The binder covers a mostly helical patch of thioredoxin, where small and nonpolar residues lie beside a glutamate, an arginine and a loop phenylalanine. It is a 78-residue minibinder, and it meets this surface with helices 3 and 4.

Target sequence: MTDSTPPESTGDGPTTRSPVELTDGTDYDDLLATHDLVLLEFVTSGCGICASMEPVLGAVARSAPGVVATVNAGLVPDLTAEFDVRSVPTLVVLRDGEAVARFDDGFQQADTLVDALEAHAAQ

Starting binder: RNRAVRKLASLGGVPMKDLKENVKEVLDLMKEEGLSDDNAMDIYRFLKKVYKALERGDYRFAENAKVAFAYYAKLLAQ

Every structure and outcome here comes from computation, and none from a laboratory measurement. Each round is compared with the incumbent, the best design so far.

## Round 1: K49R

Can you tell me whether K49R improves or worsens binding? It improves predicted binding and is kept. On helix 3, both lysine and arginine form a salt bridge with target E54. Arginine's broader charged group may fit better, but the contacts don't establish why.

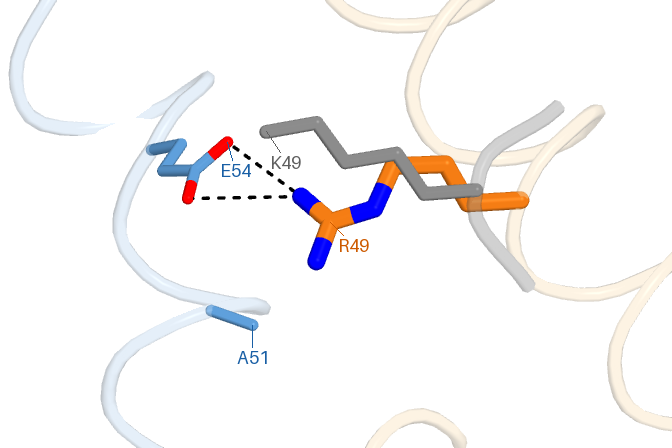
K49R beside target A51 and E54, with the old side chain gray, the new one orange and the target residues blue. Only one of the repeated predictions is pictured each time, with dashes for its possible hydrogen bonds; the discussion ignores those that don't recur across predictions.

## Round 2: N39D

Is it true that N39D would leave binding unaffected? No, predicted binding drops sharply, so N39 stays. A hydrogen bond from helix 3 to target R62 becomes a salt bridge, which sounds favorable. Perhaps another acid beside binder D38 and D42 crowds too much negative charge together.

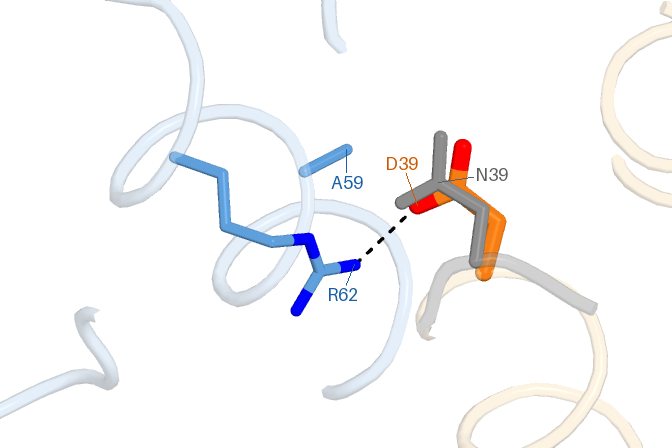
N39D with target A59 and R62.

## Round 3: Y72R

Where does Y72R belong: stronger binder, weaker binder or no change? Much weaker, by prediction, and it is dropped. On helix 4, tyrosine touches target P55 and hydrogen-bonds to the backbone of target S52. With arginine, no reliable pose emerges, possibly because charge is poorly tolerated here.

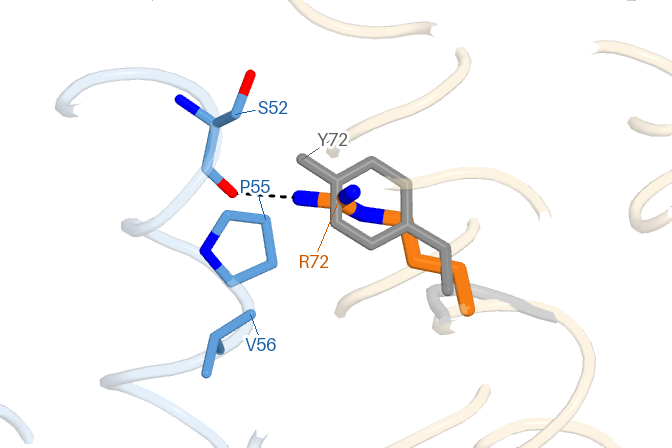
Y72R with target S52, P55 and V56.

## Round 4: F46L

Does F46L improve or worsen binding? It worsens modelled binding, so F46 remains. The ring reaches from helix 3 across target A51, S52 and P55, while leucine meets only P55. The broader side chain seems to cover this surface better.

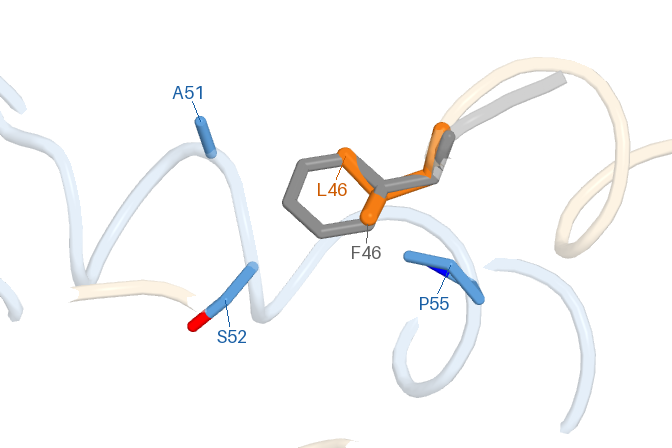
F46L with target A51, S52 and P55.

## Round 5: D38L+D42Y

Would D38L+D42Y leave binding as it is? No, computed binding falls steeply, and the incumbent stands. On helix 3, D38 rests against target R62, while D42 forms a salt bridge with it and touches target P55. The variant cannot be placed with confidence. Lost charge pairing is a plausible cause, though neither change can be blamed alone.

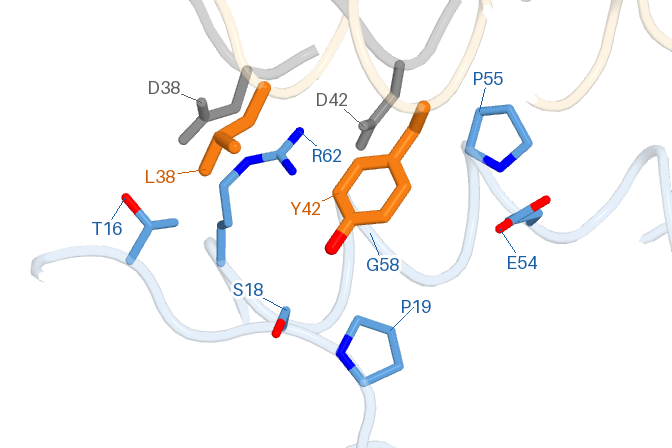
D38L+D42Y with target residues including E54, P55, G58 and R62.

## Round 6: R49P+A65V

How would you sort R49P+A65V: stronger, weaker or unchanged? Weaker in the prediction, so neither is kept. Proline gives up the salt bridge to target E54 and may distort helix 3. On helix 4, valine presses against target G48 and S52, where alanine only grazed S52, and binder N64 loses contact with G48. The two effects cannot be separated.

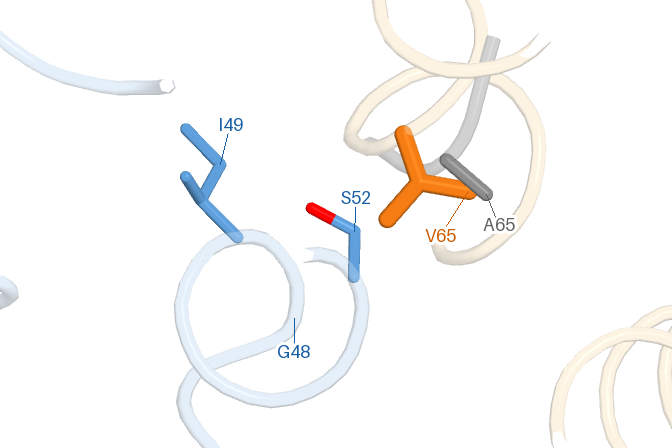
A65V with target G48, I49 and S52.

## Round 7: A68M

Does A68M improve binding or worsen it? It greatly worsens predicted binding and is set aside. Alanine on helix 4 sits against target F107, and methionine keeps that contact while adding target S52. The space is probably too tight for a long side chain.

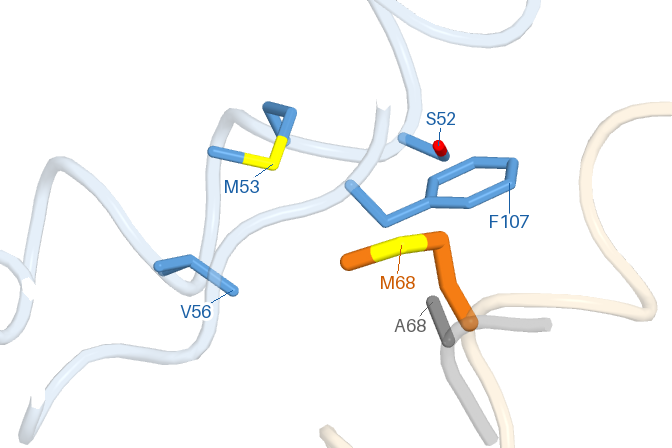
A68M with target S52, M53, V56 and F107.

## Round 8: Y71I

Is binding indifferent to Y71I? No, it is predicted to drop a long way, so Y71 stays. Both side chains reach from helix 4 to target F107 and Q109, leaving the loss unexplained by contacts. Isoleucine's branched shape or lack of a polar tip may matter.

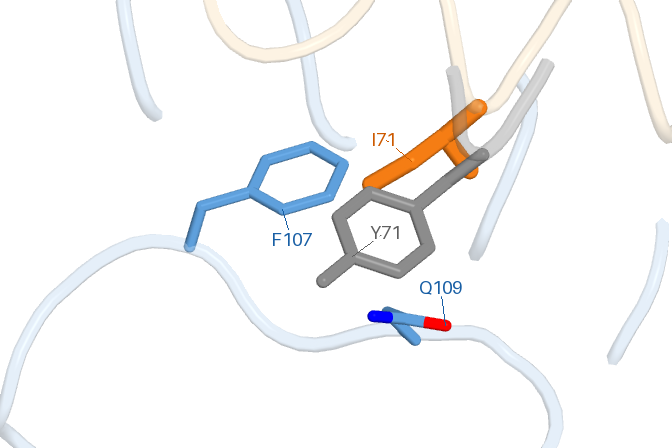
Y71I with target F107 and Q109.

## Round 9: Y72L

Which bin takes Y72L: stronger, weaker or no change? Stronger, as computed, and it joins R49 in the incumbent. Leucine keeps the contact with target P55 but loses the hydrogen bond to the backbone of target S52. The pose shifts, bringing binder I43 onto P55 and binder F61 onto target G46 and C47. A smaller nonpolar residue may let the helices settle better.

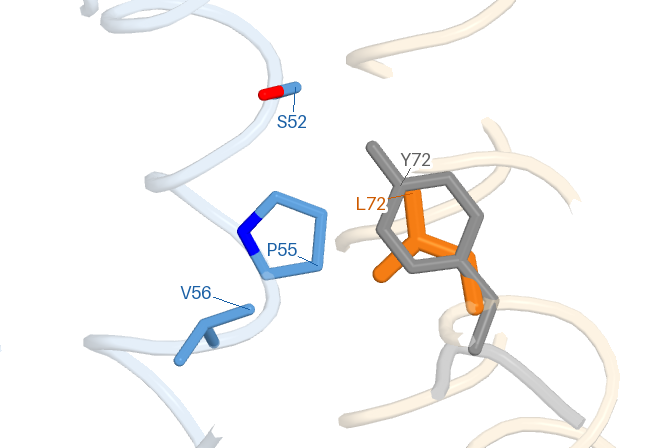
Y72L with target S52, P55 and V56.

## Round 10: N64Q+A68G

Can you tell whether N64Q+A68G improves or worsens binding? It improves modelled binding, and both helix 4 changes carry forward. Asparagine touches target G48; the longer glutamine also hydrogen-bonds to that residue's backbone and reaches target I49. Glycine only brushes target S52 and F107, where alanine was nestled, and binder V67 gains contact with I49. Added reach, reduced bulk or both could be responsible.

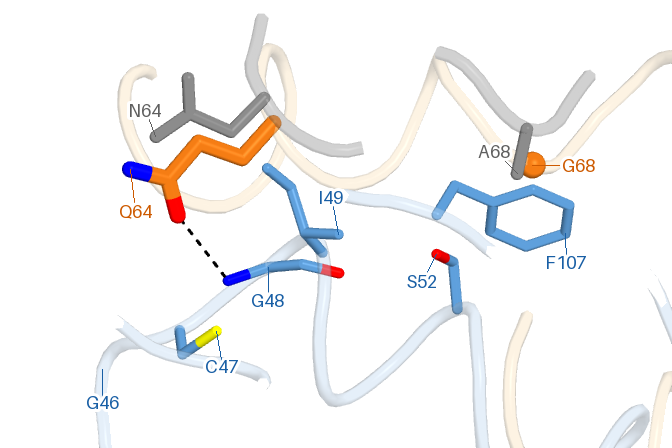
N64Q+A68G with target residues including G48, I49, S52 and F107.

## Round 11: D38E

Is it true that D38E leaves binding unaffected? Yes, the prediction is essentially the same, and D38 stays. Either acid lies against target R62, so the extra length appears to add little.

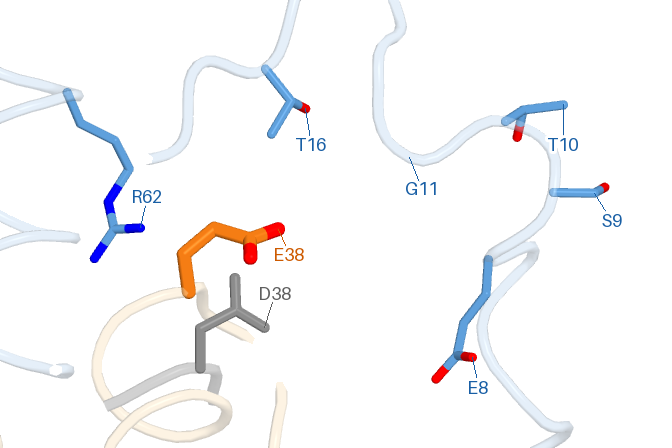
D38E with target residues including T16 and R62.

## Round 12: Y71E

Is Y71E a stronger binder, a weaker one or no different? No different by prediction, so the incumbent holds. In this incumbent, tyrosine touches target V56, F107 and Q109 and hydrogen-bonds to the backbone of target A110. Glutamate keeps all but V56. A polar tip that reaches this backbone may be what isoleucine lacked, although the earlier incumbent did not show that bond.

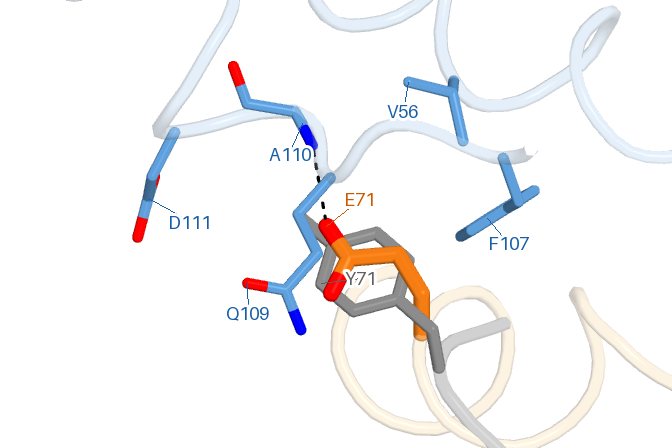
Y71E with target V56, F107, Q109, A110 and D111.

## Round 13: I43V

Does I43V improve binding or worsen it? Neither; it looks neutral in the prediction, and I43 remains. Both side chains meet target P55 from helix 3, so isoleucine's extra carbon seems dispensable.

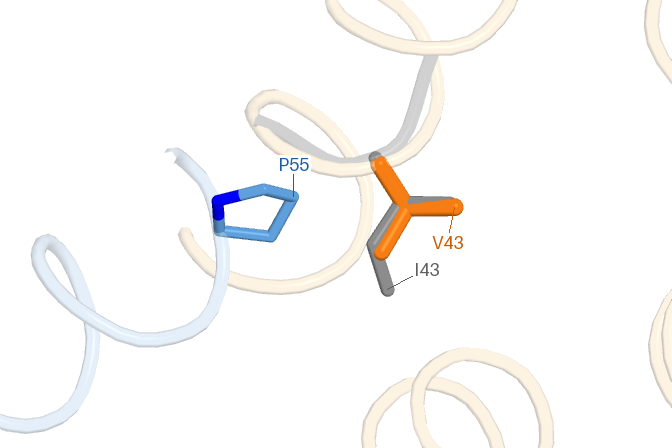
I43V with target P55.

## Round 14: D37L

Would binding stay the same with D37L? Yes, computed binding hardly moves, and the change is not kept. Neither residue makes a lasting target contact from this loop, which probably explains the tolerance.

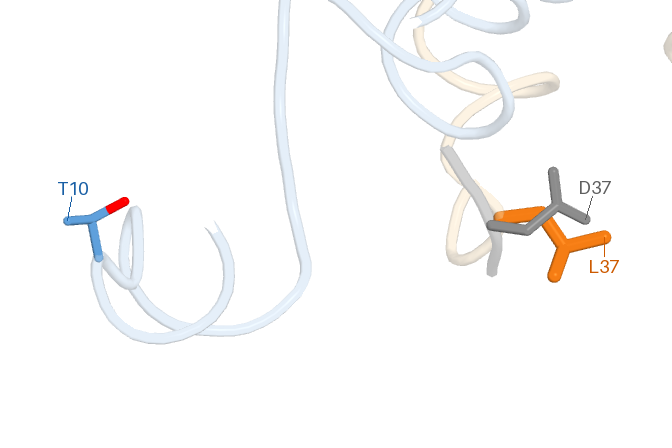
D37L with target T10.

## Round 15: S36N

Where would you put S36N: stronger, weaker or no change? No change is predicted, and S36 stays. This swaps one small polar loop residue for another, and neither engages the target consistently.

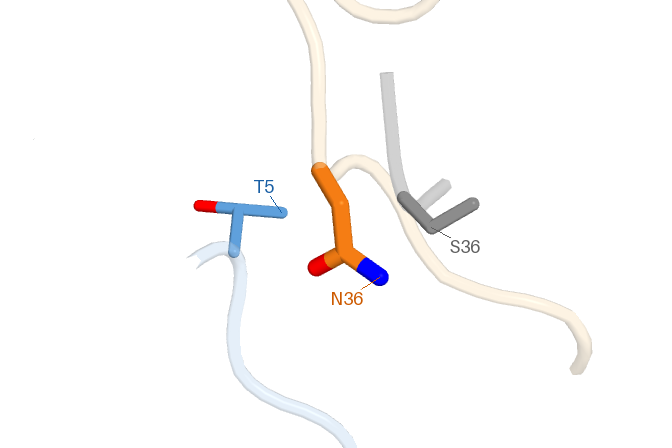
S36N with target T5.

## Round 16: R49V

Can you tell me whether R49V improves or worsens binding? Neither; modelled binding is about level, and R49 is retained. Arginine touches target A51 and pairs with target E54, while valine holds no stable contact. The contacts don't explain this tolerance, but the salt bridge appears dispensable in this incumbent.

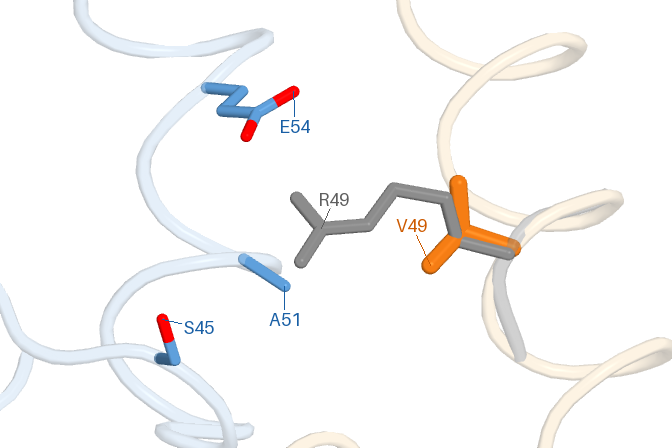
R49V with target S45, A51 and E54.

## What this surface asks of a binder

The best design carries K49R+N64Q+A68G+Y72L. It ranks far above the start, and its predicted interface is confident.

Final binder: RNRAVRKLASLGGVPMKDLKENVKEVLDLMKEEGLSDDNAMDIYRFLKRVYKALERGDYRFAEQAKVGFAYLAKLLAQ

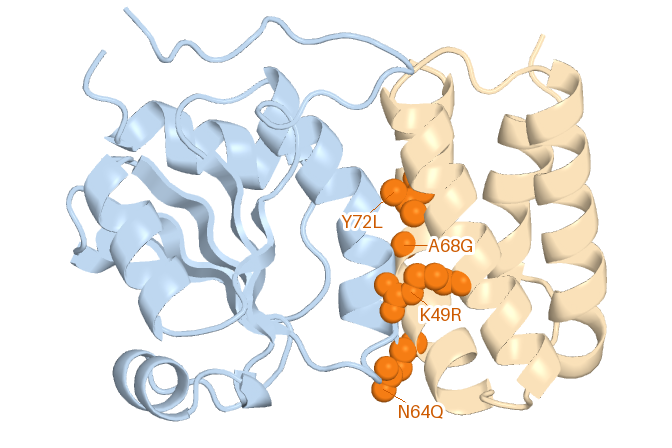
The final complex, with the target pale blue, the binder pale orange and the side chains that differ from the start as orange spheres.

The predictions favor a nonpolar center over target A51, S52 and P55, with an aromatic ring at binder position 46, leucine at 72 and either isoleucine or valine at 43. Binder F61, V67 and L75 extend that cover, though none is varied. Near target G48, I49 and F107, the predictions favor glutamine at binder 64 together with glycine at 68. Binder 71 does best with a long, polar-tipped side chain, tyrosine or glutamate, which can reach the backbone of target A110.

Around target R62, the favored arrangement is a neutral amide at binder 39 with acids at 38 and 42, although those acids are only removed as a pair. At binder 49, arginine outranks lysine, yet valine matches it in the final setting. Loop positions 36 and 37 tolerate the changes tried.

On the binder, the predictions argue against an acid at 39, leucine at 46, bulk at 68, isoleucine at 71 and arginine at 72, as well as the pairs D38L+D42Y and R49P+A65V.